# Antibody Fv designs against a plasmid stabilization protein

The starting design is an antibody Fv that uses loops from both its heavy chain (HC) and light chain (LC) to sit on a plasmid stabilization protein from Pseudomonadota. None of these antibodies has been made or assayed; all structures and outcomes are computed.

Target: MTSVELGRGAIDDLDRITDFLMAHDADNAVERKDELLDALRVLTYAPEIGRRAGTGTRELVVGRAARGYVVRYRYVPRADVAVVISIRHQRESR

Starting design: VH: EVQLVQSGAEVKKPGASVKVSCKASGYTFTDHHIHWVRQAPGQGLEWIGGIRPATGSAKYRQKFQGRVTMTADTSTSTVYMELSSLRSEDTAVYYCARLQVIEDGGTRSIGFDVWGQGTLVTVSS VL: DVQVTQSPSSLSASVGDRVTITCRSSQSRNSSAAAKRLSWYLHKPGKAPQLLIYEASTRASGVPDRFSGSGSGTDFTLTISSLQPEDFATYYCMQLFELPFTFGQGTKVEIK

Structure prediction before any mutation:
Amino acid sequence: MTSVELGRGAIDDLDRITDFLMAHDADNAVERKDELLDALRVLTYAPEIGRRAGTGTRELVVGRAARGYVVRYRYVPRADVAVVISIRHQRESR
Amino acid sequence: EVQLVQSGAEVKKPGASVKVSCKASGYTFTDHHIHWVRQAPGQGLEWIGGIRPATGSAKYRQKFQGRVTMTADTSTSTVYMELSSLRSEDTAVYYCARLQVIEDGGTRSIGFDVWGQGTLVTVSS
Amino acid sequence: DVQVTQSPSSLSASVGDRVTITCRSSQSRNSSAAAKRLSWYLHKPGKAPQLLIYEASTRASGVPDRFSGSGSGTDFTLTISSLQPEDFATYYCMQLFELPFTFGQGTKVEIK
């Protein structure tokens, strides 16, 4: 099973997303975070599922189409590890 | 044309081992995973495990852990499944199948899109 | 582990009948994309299984449009709108939510 690791940037992004959810949808914030993390489970058995996004990285869109997240990650075949680099809301503005 | 061609039927005695081959053609062998599924007489389909040919990394269903080994030979585009300590209940047709990442517009999906023809393994005294 | 349970175990039907087979997952997925990782296969004796539906509802290449799939989360349905002679077979759902991959028990569709 491929290991899935959150890089520093992805951890920071997840915290930012959680903070946003707590501020704007507090009743569902934990559930929404859990949904996002559950959606990454596919990387443990199909790390190639993400669309190639240049320079050895891939992107996986997770969640609802209009309220989805874009997960950018690198799959390292020799180590059999998917390293999550960043997580962004699909249409999130600053 | 994508094909998976398996080795021929085997007859084994209890306690022996069997090694089934699955030769891939028509696609880049290291781009996709190969999984193994069996069907015992009168029973449904059962997932055994899968291998990533690019790395040789394999995962097995817990009930087979310790008895099954999957390997890949990239030079011949062939996956092998070896099952040891055979019992009569291991009598089954064994299939290899390709786990395909399927392009669907801007979305990528997975499924077992191509299957080998099956290999009957009979375990009897 | 995620278990999937098919219903019915078998059915008898005539050519032209509408057939519905259900598959129920023991667990729901939280994400809508992950909630659809279920596929349907057709299997005839002496033949390899054939992928019919992936991602709960998308027909595989070359599969006739009389086959349709629906559902997400826990409840999934395969429908054959007008059964044909070549459709008498055993049908399996398989969950791809997580390893280990698991199949339903199968639904045998027999000629009445």

Numbering is sequential along each chain, and residues without HC or LC belong to the target. HC Ile110, LC Leu99 and LC Phe101 surround Tyr45, while HC Arg108 hydrogen-bonds to the backbone of the Glu48–Gly50 loop. HC Arg52 forms salt bridges with Glu48 and Asp80, and CDR-L1 lies along the helix from Glu35 to Val42. Each design is built from, and compared with, the best so far, called the parent.

Design 1. HC p.Lys59Met replaces a CDR-H2 lysine that rests against Met1. The result is more likely to bind, by the model, and becomes the parent. The methionine only grazes Tyr45, so the contacts do not explain the gain.

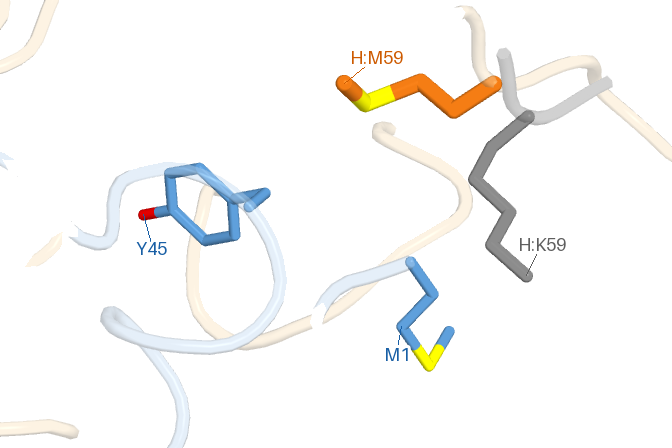
HC p.Lys59Met beside Met1 and Tyr45, with the old side chain gray, the new one orange and target residues blue. Throughout, dashed lines are the polar contacts of just the one model drawn; the description keeps to bonds found in a majority of the models.

Design 2. HC p.Asp104Asn/p.Arg108Tyr alters CDR-H3, where the parent's aspartate has no lasting target contact and its arginine lies against Ile49. A far weaker binder is expected. No reliable pose emerges, and the effects of the edits cannot be separated.

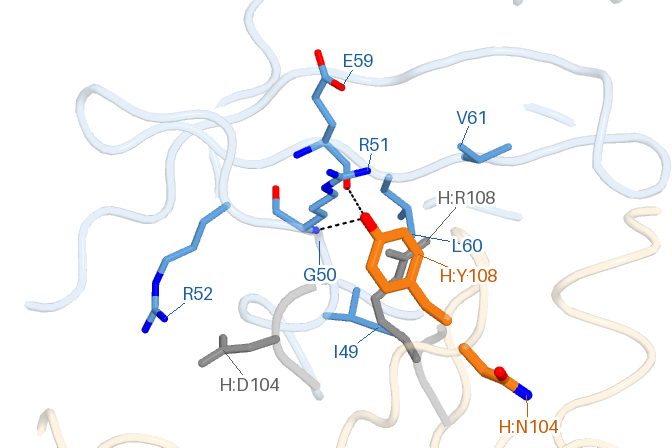
HC p.Asp104Asn/p.Arg108Tyr with nearby target residues, including Ile49, Gly50 and Arg51.

Design 3. HC p.Arg52Leu removes a CDR-H2 arginine that hydrogen-bonds to Thr2 and pairs with Asp80. By the model, this design is far less likely to bind. Its placement is uncertain, probably because leucine offers neither charge nor side-chain hydrogen bonds to this acidic patch.

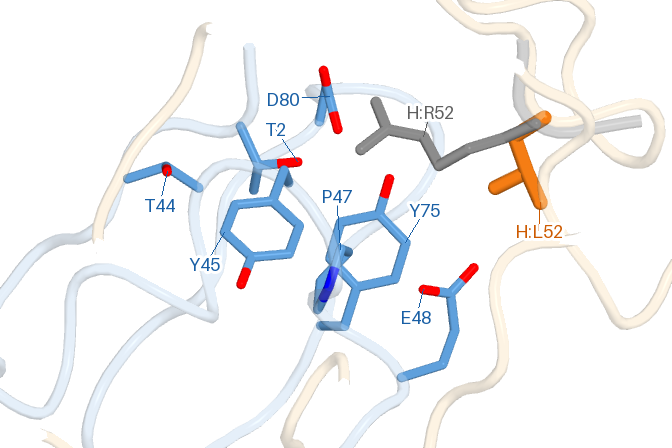
HC p.Arg52Leu laid onto the parent's pose, near Thr2, Glu48 and Asp80.

Design 4. LC p.Ser32Ala/p.Arg37Gln changes a CDR-L1 serine that brushes Gly63 and Arg64, and an arginine that leans on Val42. The pair is expected to give a much weaker binder. The model cannot place it with confidence. The shorter glutamine may cover Val42 poorly, though either edit could be responsible.

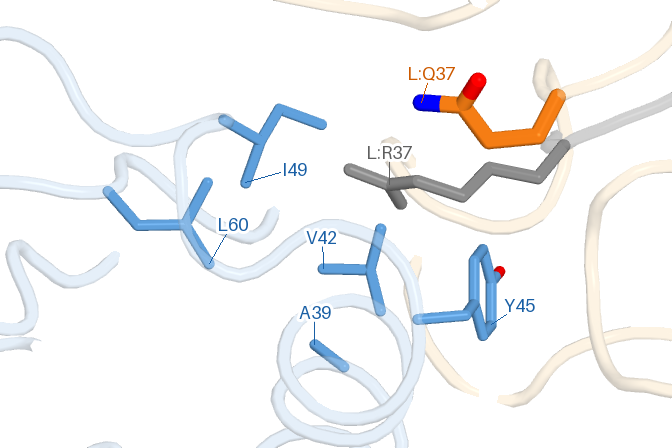
LC p.Arg37Gln with Ala39, Val42 and Tyr45.

Design 5. HC p.Thr55Ser/LC p.Asn30Pro replaces a CDR-H2 threonine touching Pro77 and a CDR-L1 asparagine that hydrogen-bonds to Glu31 and touches Glu35. This is expected to be a stronger binder, and both edits carry forward. HC Ser55 meets Arg78, while LC Pro30 stays against Glu35. Elsewhere, HC Ser57 reaches Asp80 and the LC Phe97 backbone hydrogen-bonds to Tyr45. Serine may let its loop settle closer, or proline may stiffen CDR-L1; neither edit is tried alone.

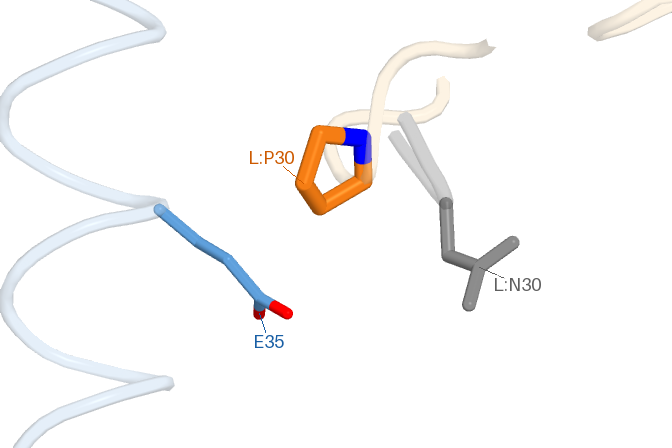
LC p.Asn30Pro beside Glu35, with the earlier binder laid onto the new pose.

Design 6. HC p.Gly106Ala/p.Ile110Ala edits a CDR-H3 glycine whose backbone hydrogen-bonds to Arg51 and an isoleucine covering Tyr45 and Ala46. Binding is far less likely, by the model. HC Ala106 just skims Ile49, HC Ala110 has no stable contact, and HC Arg108 loses its bonds to the Glu48–Gly50 backbone. Lost hydrophobic bulk, lost glycine flexibility or both may unseat the loop.

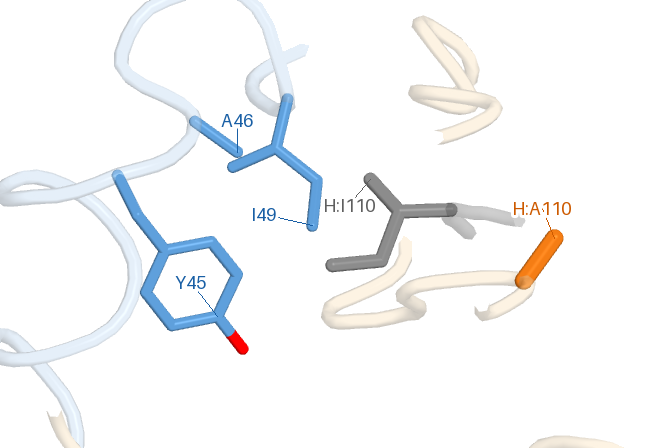
HC p.Ile110Ala with Tyr45, Ala46 and Ile49.

Design 7. HC p.Gly106Ser changes only the glycine bonded to Arg51. The design is expected to be a far weaker binder. It has no dependable pose, suggesting that this part of CDR-H3 needs glycine's small size or unusual backbone angles.

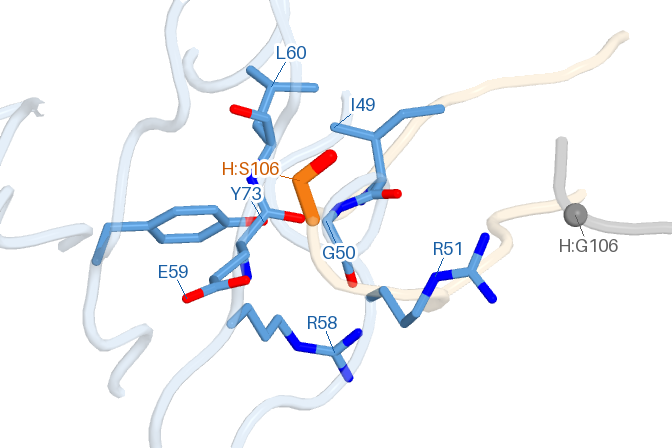
HC p.Gly106Ser laid onto the parent's pose, near Ile49, Arg51 and Arg58.

Design 8. LC p.Arg37Phe puts an aromatic ring in place of the arginine on Val42. The model makes it much less likely to bind. The ring still touches Val42 and HC Leu99 gains Tyr45, but HC Arg108 loses its bond to Glu48, HC Ile110 leaves Ala46 and LC Pro30 leaves Glu35. The rigid ring may disturb how both chains sit.

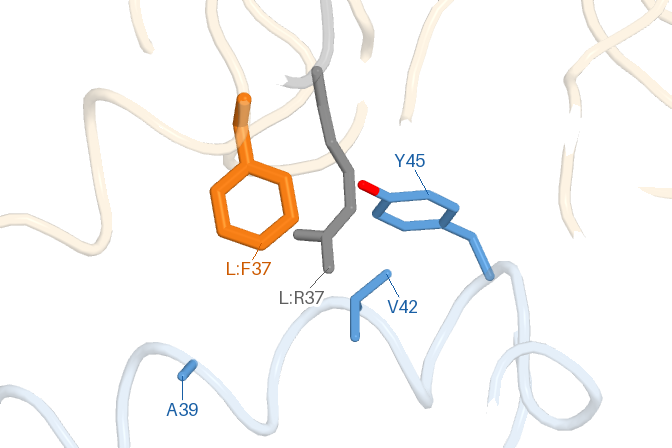
LC p.Arg37Phe with Ala39, Val42 and Tyr45.

Design 9. HC p.Arg108Tyr/LC p.Arg29Glu replaces the arginine bonded to the Glu48–Gly50 backbone and a CDR-L1 arginine close to the like-charged Arg41. The expected result is a much weaker binder. No trustworthy pose is found. Design 2 shares the tyrosine, which casts suspicion on the loss of arginine's hydrogen-bond donors, but neither design isolates it.

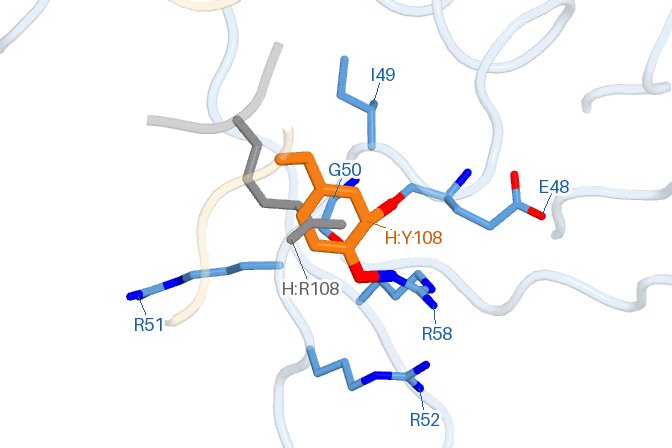
HC p.Arg108Tyr with Glu48, Ile49, Gly50 and Arg51.

Design 10. HC p.Ser55Arg lengthens the CDR-H2 side chain resting on Arg78. This design is far less likely to bind, by the model. The new arginine keeps that contact and hydrogen-bonds to the Arg78 backbone, but HC Ser57 loses Asp80. Extra bulk, or positive charge beside Arg78, may outweigh the added bond.

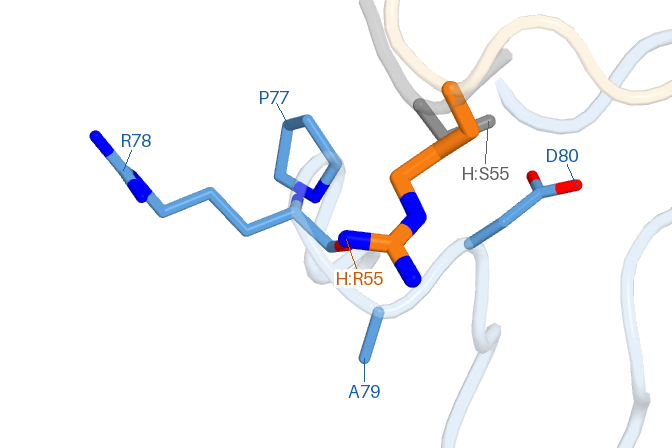
HC p.Ser55Arg with Pro77, Arg78 and Asp80.

Design 11. LC p.Phe101Pro replaces the CDR-L3 ring that sits against Tyr45. A far weaker binder is expected. The pose is unresolved; proline probably gives up aromatic packing and may also distort the loop.

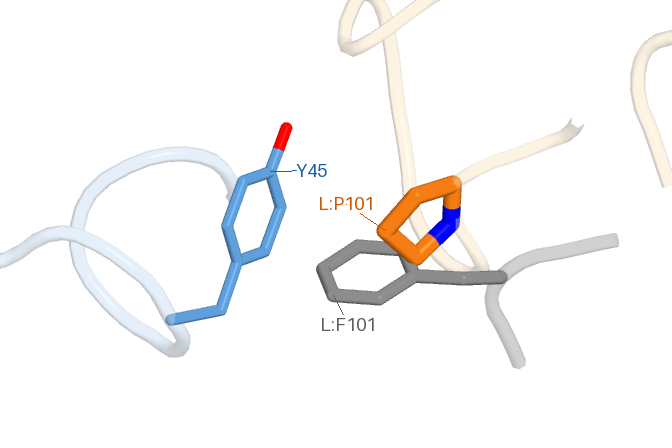
LC p.Phe101Pro beside Tyr45.

Design 12. HC p.Ser109Val changes a CDR-H3 serine in light contact with Ile49. By the model, it is less likely to bind. The valine reaches Tyr45, but the pose shifts: HC Val101 leaves Glu48, and HC Arg108 loses its bonds to the Glu48 and Ile49 backbone. The new hydrophobic contact seems to cost the loop its fit.

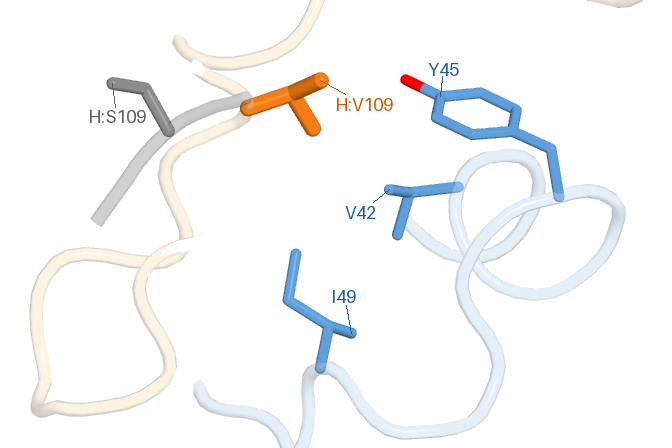
HC p.Ser109Val near Val42, Tyr45 and Ile49, with the earlier binder laid onto the new pose.

Design 13. HC p.Val101Gln replaces a CDR-H3 valine nestled against Glu48 and Ile49. It is expected to be a much weaker binder. No convincing pose results, perhaps because a longer, polar side chain fits poorly against Ile49.

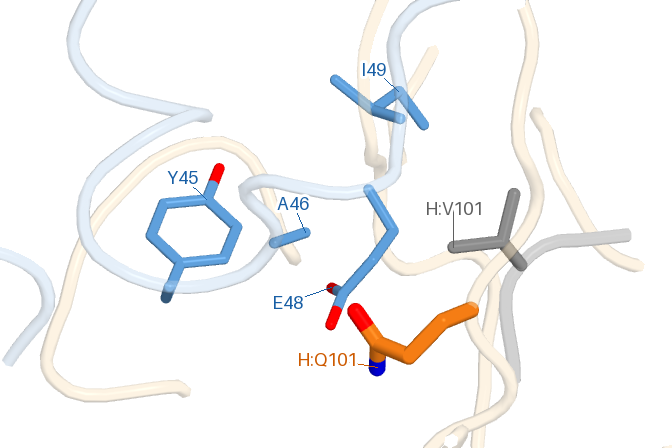
HC p.Val101Gln laid onto the parent's pose, near Glu48 and Ile49.

Design 14. HC p.Ser55Gly/LC p.Phe101Arg changes the serine on Arg78 and the phenylalanine on Tyr45. The model finds binding far less likely. Its position on the target is uncertain. A charge among the nonpolar groups around Tyr45 is a plausible cause, though glycine could also loosen CDR-H2.

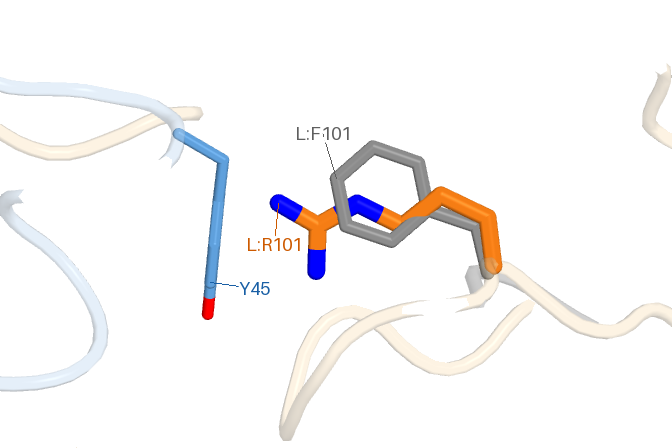
LC p.Phe101Arg laid onto the parent's pose, beside Tyr45.

Design 15. HC p.Met59Lys/LC p.Phe101Leu restores lysine where the parent's methionine now touches Met1, and swaps the ring on Tyr45 for leucine. The combination is expected to be a far weaker binder. HC Lys59 still meets Met1, but LC Leu101 has no persistent contact, which suggests that leucine cannot replace the ring's packing.

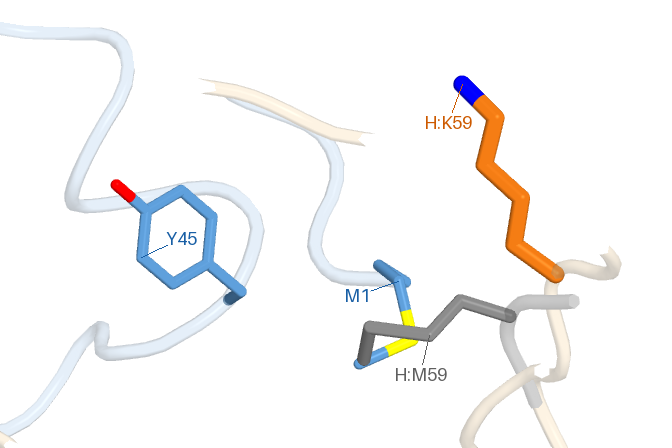
HC p.Met59Lys with Met1 and Tyr45.

Design 16. HC p.Met59Lys/LC p.Ala33Thr pairs the same reversion beside Met1 with an edit to a CDR-L1 alanine that has no regular contact. This design is more likely to bind, by the model, and becomes the parent. LC Thr33 hydrogen-bonds to the Gly63 backbone, HC Lys59 only brushes Met1, and HC Arg108 loses its bond to Gly50. The threonine's bond may explain the gain, although it is not tried alone. Lysine is tolerated here, pointing to leucine as the trouble in design 15.

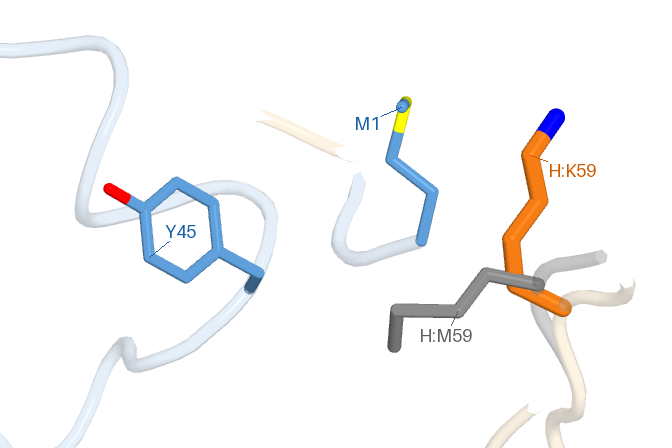
HC p.Met59Lys with Met1 and Tyr45.

Design 17. HC p.Ile110Arg/LC p.Arg29Tyr replaces the isoleucine on Tyr45 and Ala46 and an arginine that forms a salt bridge with Asp38, near Arg41. A much weaker binder is expected. The model settles on no clear pose. Burying a charge against Tyr45 and losing the salt bridge could each contribute.

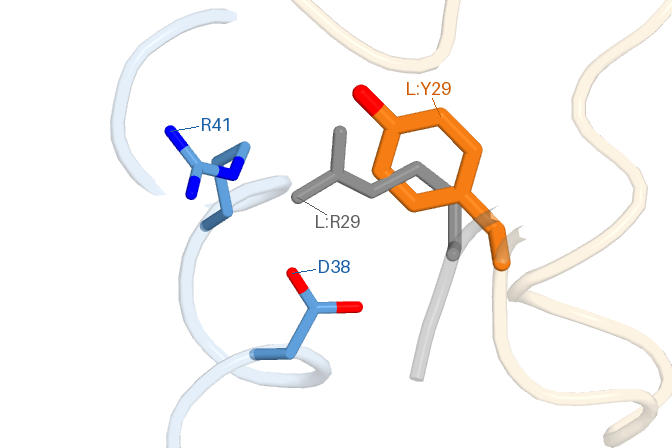
LC p.Arg29Tyr laid onto the parent's pose, near Asp38 and Arg41.

The best overall is design 16, which is far more likely to bind than the starting design, by the model. It carries HC p.Thr55Ser/LC p.Asn30Pro/LC p.Ala33Thr, with HC Lys59 restored, and its interface is predicted with confidence.

Final design: VH: EVQLVQSGAEVKKPGASVKVSCKASGYTFTDHHIHWVRQAPGQGLEWIGGIRPASGSAKYRQKFQGRVTMTADTSTSTVYMELSSLRSEDTAVYYCARLQVIEDGGTRSIGFDVWGQGTLVTVSS VL: DVQVTQSPSSLSASVGDRVTITCRSSQSRPSSTAAKRLSWYLHKPGKAPQLLIYEASTRASGVPDRFSGSGSGTDFTLTISSLQPEDFATYYCMQLFELPFTFGQGTKVEIK

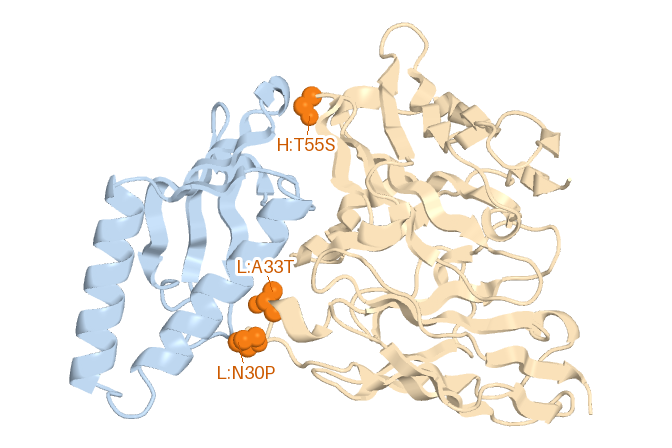
The whole final complex, with the target pale blue, the binder pale orange and side chains that differ from the start as orange spheres.

The predictions favor a nonpolar core around Tyr45 and Ile49: an aromatic ring at LC 101 and branched hydrophobic side chains at HC 101 and HC 110. Around it, they favor HC Arg52 facing Asp80, HC Arg108 bonding to the Glu48–Ile49 backbone, LC Arg37 over Val42, and glycine at HC 106. The evidence for HC 108 and HC 110 comes only from paired edits. At the edges, the preferred combination is a small serine at HC 55, proline at LC 30 and a hydrogen-bonding threonine at LC 33. The predictions argue against polar or charged replacements in the core, and against added bulk at HC 55 or HC 109, where a new contact comes at the expense of neighboring ones.